The target is a DJ-1/PfpI domain-containing protein from Ecdysozoa.

Target sequence: MSPPKTALLILADGAEEMEAVISTDVLRRGGVEVTIAGLNGAGTVTCARKTKITPDAALKDVQSKTFDVVVLPGGQPGSNSLAAVRTIHVLDKEDPGV

Starting minibinder sequence: VNVPDFEFDLSEPSAEVSVPLPRLGATLRLRHERRRLAGADMHVLSIELIRGGETEPRIIALFRPGSANERRIVEMVRRVFREKARALQ

The two are predicted to dock like this:
């Protein structure tokens, strides 16, 4: 049995909660450890249909970790694209020196 | 509307499936592509709403090839695609 795999889901105000919750639910049912990271901090996020979701952590506190998959729900403005770029950068950076 | 049964072969450079959303005059597209990002080969799974020059909500999943959970990730994206298609019919 392989070790558990990890996922980062980036959540910001205006996100499509259906996409965030379904993604998290399916991945977790498959044994994937999902971290819901708030783009702008760990405070409660108000989604596109007004569902309130409290993230597991602030993105800034987990972005240095390595994840097997990064999920970006829709409905979020261009700042989510920037967070995705930074997250990809973190996932590729396995050697901090040099 | 029922979303057609489909499977992606992640070894292919790209693939896509679309369903019409007649009430919106739109198309919902699920796409897989292999893309080189920051020096690494990545799988990109995206869901796009295509409607003239309108704003498109979009989910993107990015993961490295060879992940032990590739099937689970594909299943997750297929599930989101199906539920979005049903909600937007």
């Amino acid at each position: 049995m392989s070790p558990p795999k990890t996922a980062l889901l980036i959540l910001a105000d205006g996100a499509e909660e259906m996409e965030a919750v379904i993604s998290t639910d399916v991945l977790r049912r498959g044994g994937v450890e999902v971290t819901i990271a708030g783009l702008n901090g760990a405070g409660t996020v108000t989604c596109a249909r007004k569902t309130k979701i409290t993230p597991d952590a602030a993105l800034k506190d987990v972005q240095s970790k390595t994840f097997d998959v990064v999920v970006l729900p829709g409905g979020q403005p261009g700042s989510n694209s920037l967070a995705a770029v930074r997250t990809i950068h973190v996932l590729d950076k396995e050697d901090p020196g040099v | 509307v029922n979303v057609p049964d489909f499977e992606f072969d992640l070894s292919e450079p790209s693939a896509e499936v679309s369903v019409p959303l007649p009430r919106l005059g739109a198309t919902l597209r699920l796409r897989h592509e292999r893309r080189r990002l920051a020096g690494a080969d990545m799988h990109v799974l995206s869901i796009e709403l295509i409607r003239g020059g309108e704003t498109e909500p979009r989910i993107i999943a990015l993961f490295r090839p060879g992940s032990a959970n590739e099937r689970r990730i594909v299943e997750m994206v297929r599930r989101v695609f199906r539920e979005k298609a049903r909600a937007l019919q």

Every structure and binding outcome described here is a computational prediction, not a measurement.

## Variant 1: I73A and M76F

Both substitutions fall in the binder's helix, where Ile73 touches target Val69 and Met76 lies against target Ser23, Val26 and Leu27. The pair is strongly disfavored by the calculation, and the starting design remains the parent. No reliable complex emerges. Alanine may leave a gap, or the rigid ring may fit poorly where flexible methionine lay.

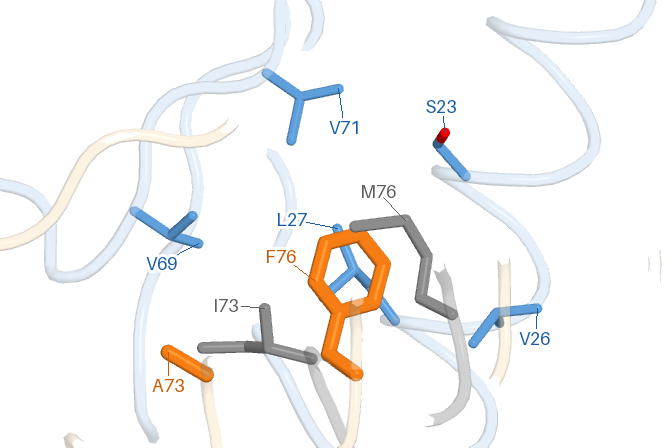
M76F and I73A near target Ser23, Val26, Leu27, Val69 and Val71, with old side chains gray, new ones orange and target residues blue. Dashes in these pictures mark polar contacts in a single prediction; the description keeps to bonds found in a majority of the models.

## Variant 2: A40D and K84G

Binder Ala40 only grazes target Asp92, while the helical Lys84 forms salt bridges with target Glu16 and Glu19 and touches Met18. The variant scores far below the parent, with no dependable binding mode. Glycine gives up the salt bridges and tends to weaken helices, and the added aspartate could repel target Asp92.

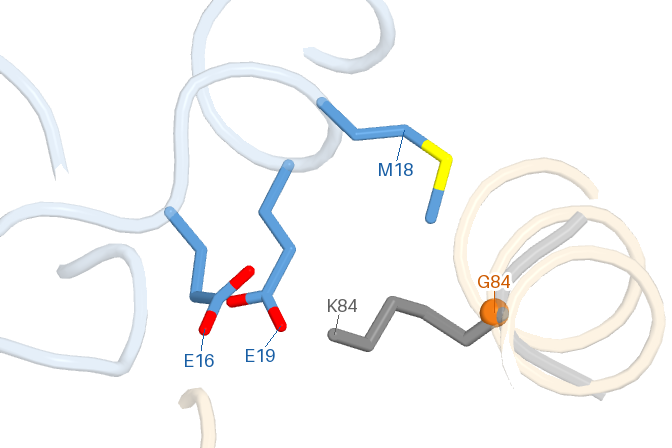
K84G, laid onto the parent's pose, with target Glu16, Met18 and Glu19.

## Variant 3: I59E and R64K

Ile59, in the binder's fourth strand, packs against target Glu19, Val71 and Pro73. In the following loop, Arg64 hydrogen-bonds to the backbone of target Leu91 and pairs with Asp92. This variant underperforms in silico.

Binder Lys64 preserves both interactions. Glu59 gains a hydrogen bond to target Ser23 but brings its negative charge close to target Glu19, and binder Arg72 loses its packing. Charge repulsion is a likely cost, though it is not tested alone.

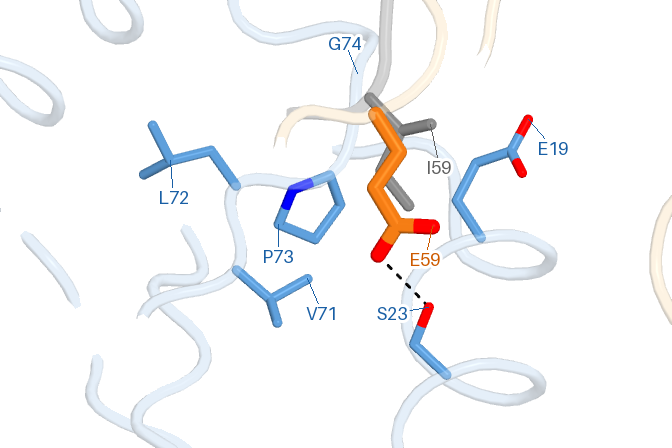
I59E among target Glu19, Ser23, Val71, Leu72, Pro73 and Gly74.

## Variant 4: I60V and E83R

Binder Ile60 meets target Leu72 through both a backbone hydrogen bond and side-chain packing, and Glu83 on the binder's helix rests against target Ile22. The substitutions are predicted to destabilize the complex severely, leaving the binder's placement uncertain. Valine may cover the leucine less well, or a long cation may be unsuitable at position 83.

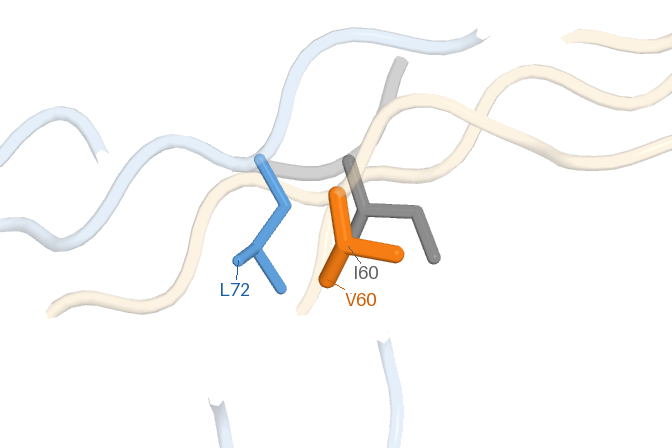
I60V beside target Leu72.

## Variant 5: L37I and R58H

Leu37, in the binder's second strand, touches target Ile88. Arg58, in the fourth, shares a backbone hydrogen bond with target Gly74. The variant is favored by the calculation and becomes the parent.

Binder Ile37 keeps the Ile88 contact, now joined by binder Met42. His58 hydrogen-bonds to target Glu19 and to the backbone of Gly74, while binder Ile59 trades its earlier partners for target Leu72. A compact hydrogen-bonding ring plausibly suits this polar spot, although the gain belongs to both substitutions together.

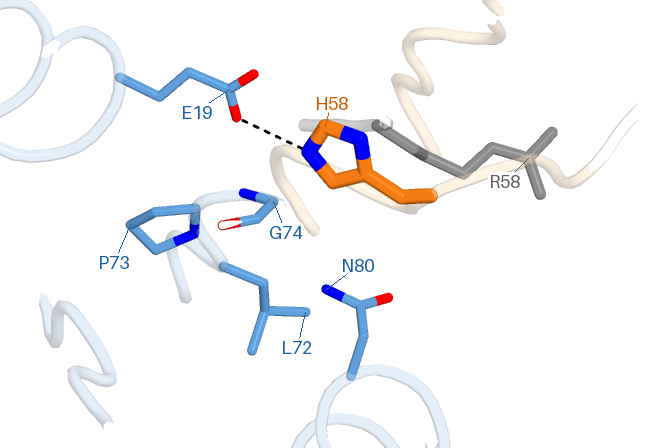
R58H with target Glu19, Leu72, Pro73, Gly74 and Asn80.

## Variant 6: E75T and M76R

On the binder's helix, Glu75 touches target Val26, and Met76 covers target Ser23, Val26, Leu27 and Val71. The changes are predicted to be very harmful, and no trustworthy arrangement is found. Arginine would put a charge on a largely nonpolar patch, and threonine is a poorer helix former than glutamate.

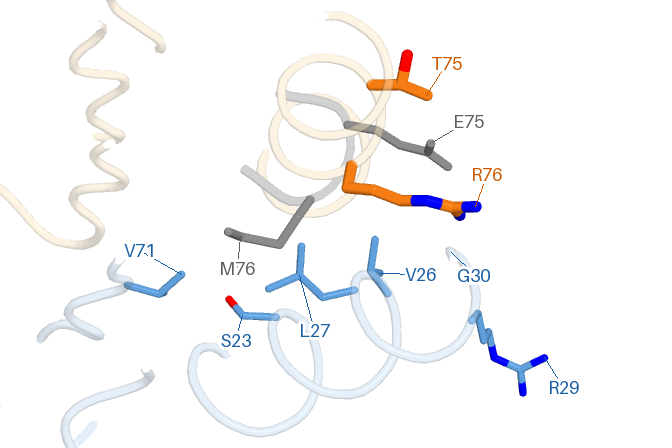
M76R and E75T with target Ser23, Val26, Leu27, Arg29, Gly30 and Val71.

## Variant 7: I59N and R72Y

In the parent, binder Ile59 contacts target Leu72, and binder Arg72 lies along the target helix at Val26, Leu27 and Gly30. The result falls far below the parent in silico and offers no credible complex to inspect. Asparagine removes a nonpolar strand side chain, while tyrosine may be too rigid to follow arginine's path.

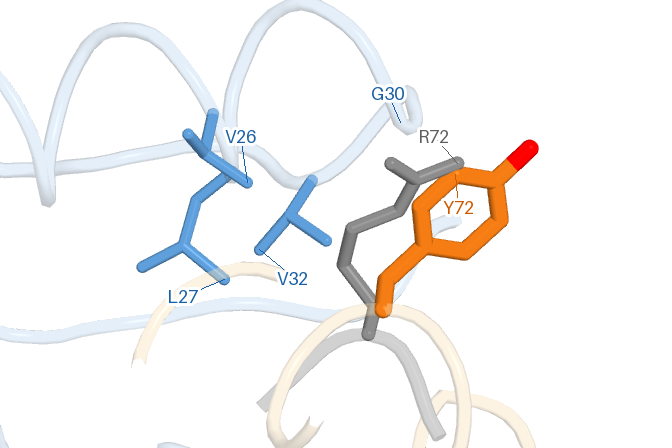
R72Y near target Val26, Leu27, Gly30 and Val32.

## Variant 8: H58L and I73K

Binder His58 hydrogen-bonds to target Glu19 and Gly74, and binder Ile73 rests on target Val69. The calculation heavily disfavors the variant and cannot place it with confidence. Each substitution plausibly mismatches its surroundings: leucine has no side-chain hydrogen-bonding group, and lysine brings charge to a hydrophobic contact.

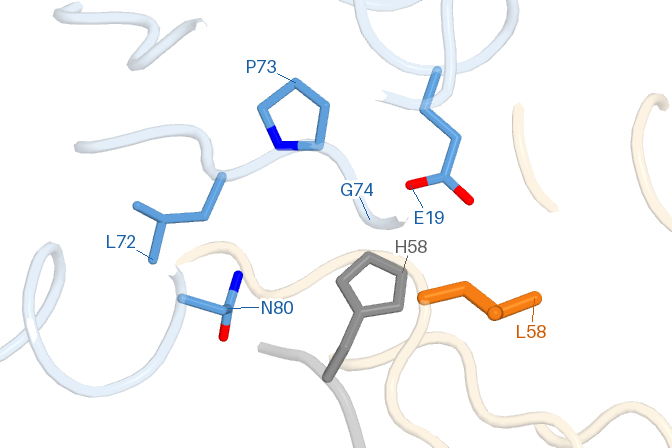
H58L, laid onto the parent's pose, with target Glu19, Leu72, Pro73, Gly74 and Asn80.

## Variant 9: I73N and E83L

These helical binder residues touch target Val69 and Ile22, respectively. The variant scores below the parent. Both replacements keep their partners, but the binder shifts, and its Ile37 and Met42 lose hold of target Ile88, despite added contacts along the fourth strand. Polar asparagine may seat the helix less well on the valine, though the leucine could also contribute.

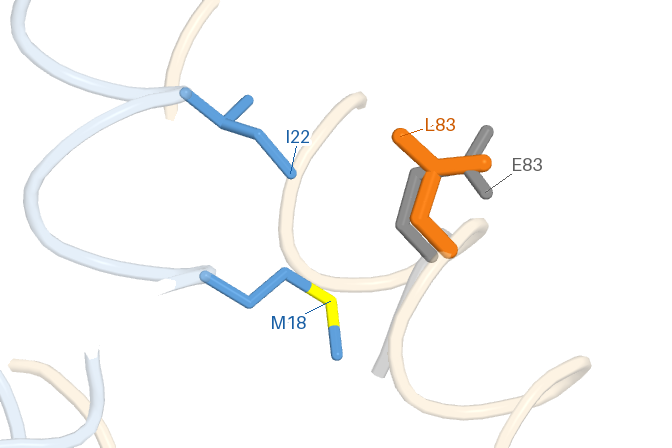
E83L beside target Met18 and Ile22.

## Variant 10: N69A and E83A

Early in the binder's helix, Asn69 touches target Lys5 and hydrogen-bonds to Asp68. Farther along, Glu83 contacts target Ile22. The two alanines are predicted to stabilize the complex, and both are carried forward.

Binder Ala69 still touches target Lys5, Ala83 only brushes target Met18 and Ile22, and binder Lys84 gains a salt bridge with target Glu16. Alanine's helix propensity may help, as may removing an acid near the target's glutamates. The surrendered hydrogen bond appears dispensable.

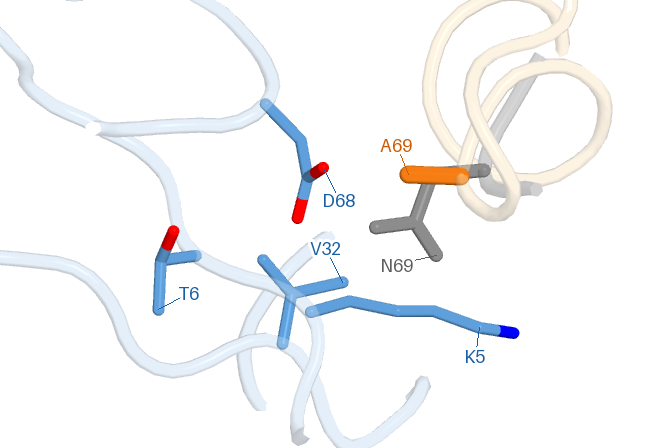
N69A with target Lys5, Thr6, Val32 and Asp68.

## Variant 11: S67K and M76F

Ser67, in a binder loop, scarcely reaches target Asp68, whereas binder Met76 sits on target Ser23, Val26, Leu27 and Val71. This combination underperforms by a wide margin in silico.

Binder Lys67 forms a salt bridge with target Asp92, but the binding mode shifts. Phe76 now meets target Leu27, Gly30 and Val32, and binder Val80 leaves target Glu19 and Ile22. Both variants containing Phe76 fare badly, suggesting that the ring fits methionine's site poorly.

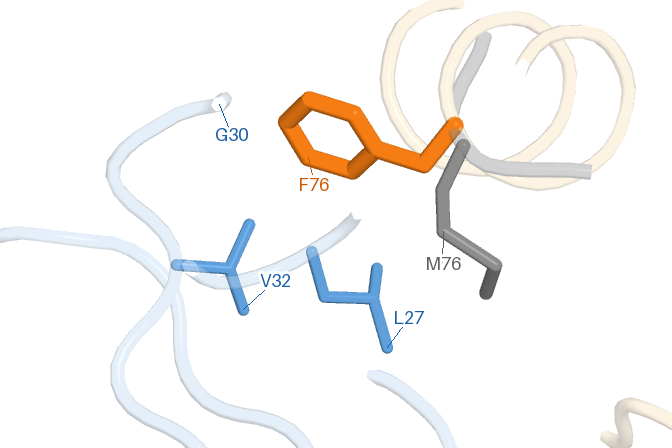
M76F, with the old binder laid onto the new pose, near target Leu27, Gly30 and Val32.

## Variant 12: I59L

The parent's Ile59 packs against target Leu72 from the fourth strand. This single substitution is predicted to be helpful, and the variant becomes the parent. Binder Leu59 packs against target Glu19 and Val71, and its backbone hydrogen-bonds to Glu19. Because the two residues are isomers, the gain probably reflects shape: branching farther from the backbone may let the strand settle more closely.

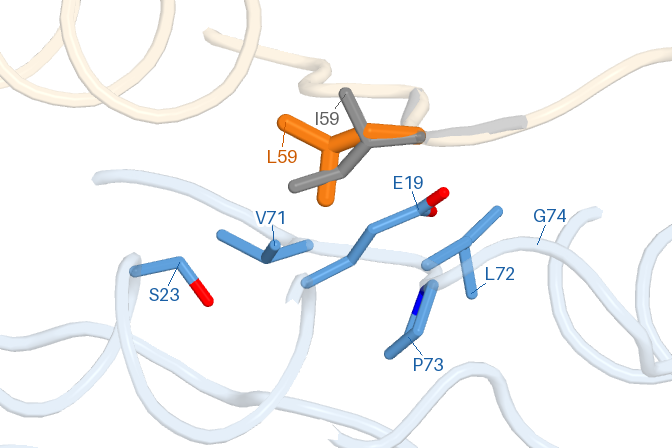
I59L among target Glu19, Ser23, Val71, Leu72, Pro73 and Gly74.

## Variant 13: I37L and A69V

Binder Ile37 touches target Ile88, and binder Ala69 touches target Lys5. The variant scores about level with the parent, which is retained. Both contacts persist, although binder Val80 loses target Ser23. These sites seem to tolerate modest aliphatic changes. That leucine can return at position 37 hints, without proving, that His58 mattered more in variant 5.

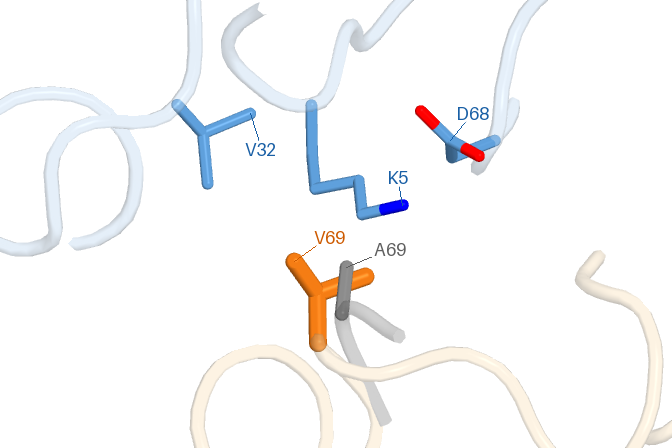
A69V with target Lys5, Val32 and Asp68.

## Variant 14: L62K and I73Y

Binder Leu62 pairs with target Val70 through the backbone, and binder Ile73 packs against target Val69. The substitutions are disfavored by the calculation. Lys62 keeps the backbone bond and Tyr73 additionally reaches target Leu27, but binder residues 37, 69 and 80 lose contacts with target Ile88, Lys5 and Ser23, respectively. The larger ring may displace the helix, or lysine may be ill suited to its nonpolar surroundings.

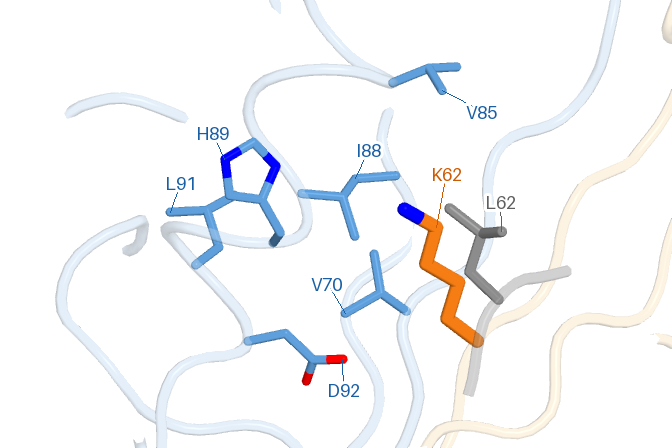
L62K near target Val70, Val85, Ile88, His89, Leu91 and Asp92.

## Variant 15: L62A and A68V

Binder Leu62 makes its backbone bond to target Val70, while Ala68, in a binder loop, lightly touches target Lys5. The pair is predicted to be harmless but no improvement, so the parent stands. Binder Ala62 keeps the bond, Val68 packs against target Lys5, and binder Ala38 reaches target His89. Position 62 seems to contribute mainly through its backbone, unless the added contacts mask a loss.

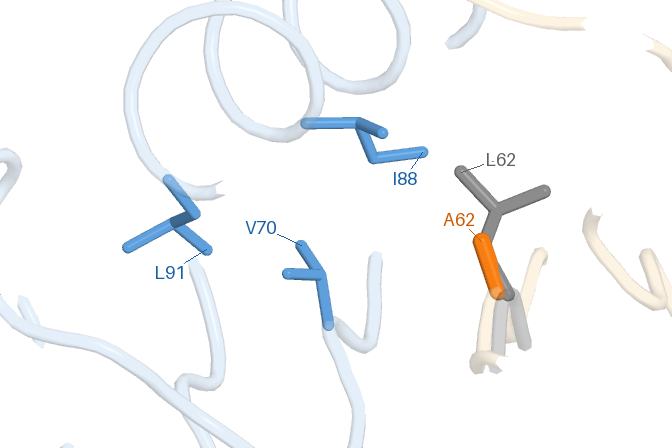
L62A with target Val70, Ile88 and Leu91.

## Variant 16: L62Y and M76I

Here the backbone pairing of binder Leu62 with target Val70 is varied together with the packing of binder Met76 on target Ser23, Val26, Leu27 and Val71. A large destabilization of the complex is predicted.

Binder Tyr62 adds contacts with target Leu72, Ala84 and Ile88, while binder Ile37 moves from target Ile88 to Val85. Ile76 fails to reach target Val71, and binder Arg72 and Val80 each lose a contact. Shorter, branched isoleucine may lack methionine's reach, but tyrosine could share the cost.

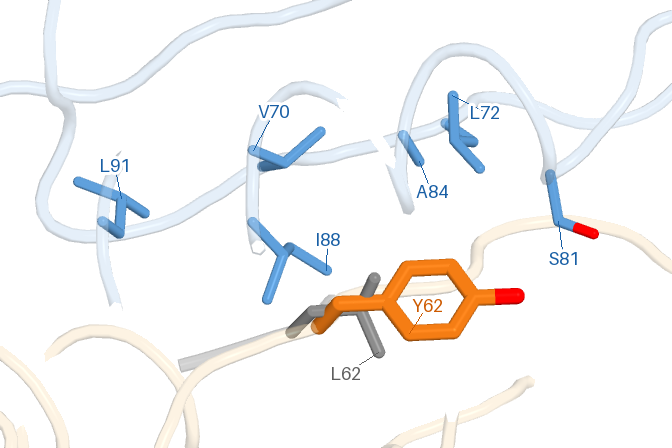
L62Y among target Val70, Leu72, Ser81, Ala84, Ile88 and Leu91.

## Variant 17: H58E and M76I

Binder His58 now lies against target Glu16 and Glu19, hydrogen-bonding to the latter, and binder Met76 retains its largely nonpolar site. The variant scores far below the parent and yields no convincing complex. Glutamate would face two like charges, probably compounding any packing defect from Ile76.

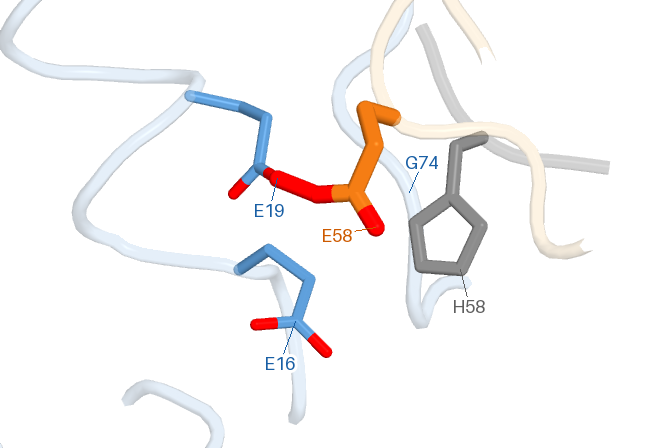
H58E with target Glu16, Glu19 and Gly74.

## Variant 18: L62F

Binder Leu62, hydrogen-bonded through its backbone to target Val70, is the only residue changed. The calculation finds little difference, and the parent is kept. Phe62 preserves the bond and touches target Leu72 and Val85, while binder Ile60 loses its packing on Leu72, so the ring may merely exchange one contact for another. Its tolerance points to Ile76, or tyrosine's hydroxyl, as the difficulty in variant 16.

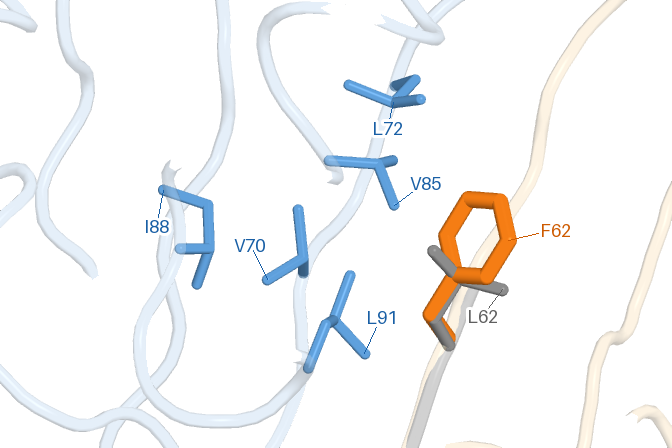
L62F with target Val70, Leu72, Val85, Ile88 and Leu91.

## What the predictions favor

The best design is variant 12, which carries L37I, R58H, I59L, N69A and E83A. It far outperforms the starting design in silico, and its interface is predicted with confidence.

Final sequence: VNVPDFEFDLSEPSAEVSVPLPRLGATLRLRHERRRIAGADMHVLSIELIRGGETEPHLIALFRPGSAAERRIVEMVRRVFRAKARALQ

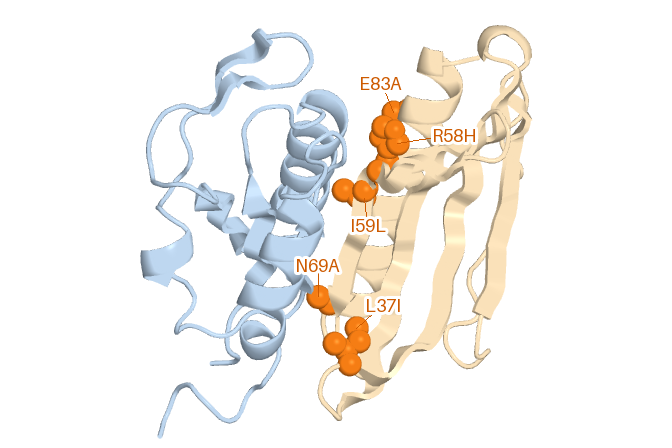
The whole final complex, with the target pale blue, the binder pale orange and side chains that differ from the start as orange spheres.

The predictions favor a binder that pairs a strand with the target's Val70 and Leu72, through the backbone of binder positions 60 and 62, and lays a helix across target Ile22, Ser23, Val26 and Leu27. On the strand, leucine at 59 is the only improvement traced to a single substitution, with Ile60 and Phe63 supplying further nonpolar packing. Position 62 accepts alanine, leucine or phenylalanine, and either leucine or isoleucine at 37 can cover target Ile88.

On the binder's helix, the preferred arrangement has flexible Met76, aliphatic Ile73 and Val80, and the long side chain of Arg72, with small residues at 69 and 83. Every variant that replaces Met76 or Ile73 scores lower, although each also carries a second substitution. Around this core, the target's acids are matched by hydrogen-bond donors and cations: binder His58 and Lys84 at target Glu16 and Glu19, and binder Arg64 at target Asp92.

The calculations argue against acids at binder positions 58 and 59, loss of Lys84, and charged, aromatic or β-branched replacements for Met76. They also give little reward to a new contact that comes at the expense of existing packing.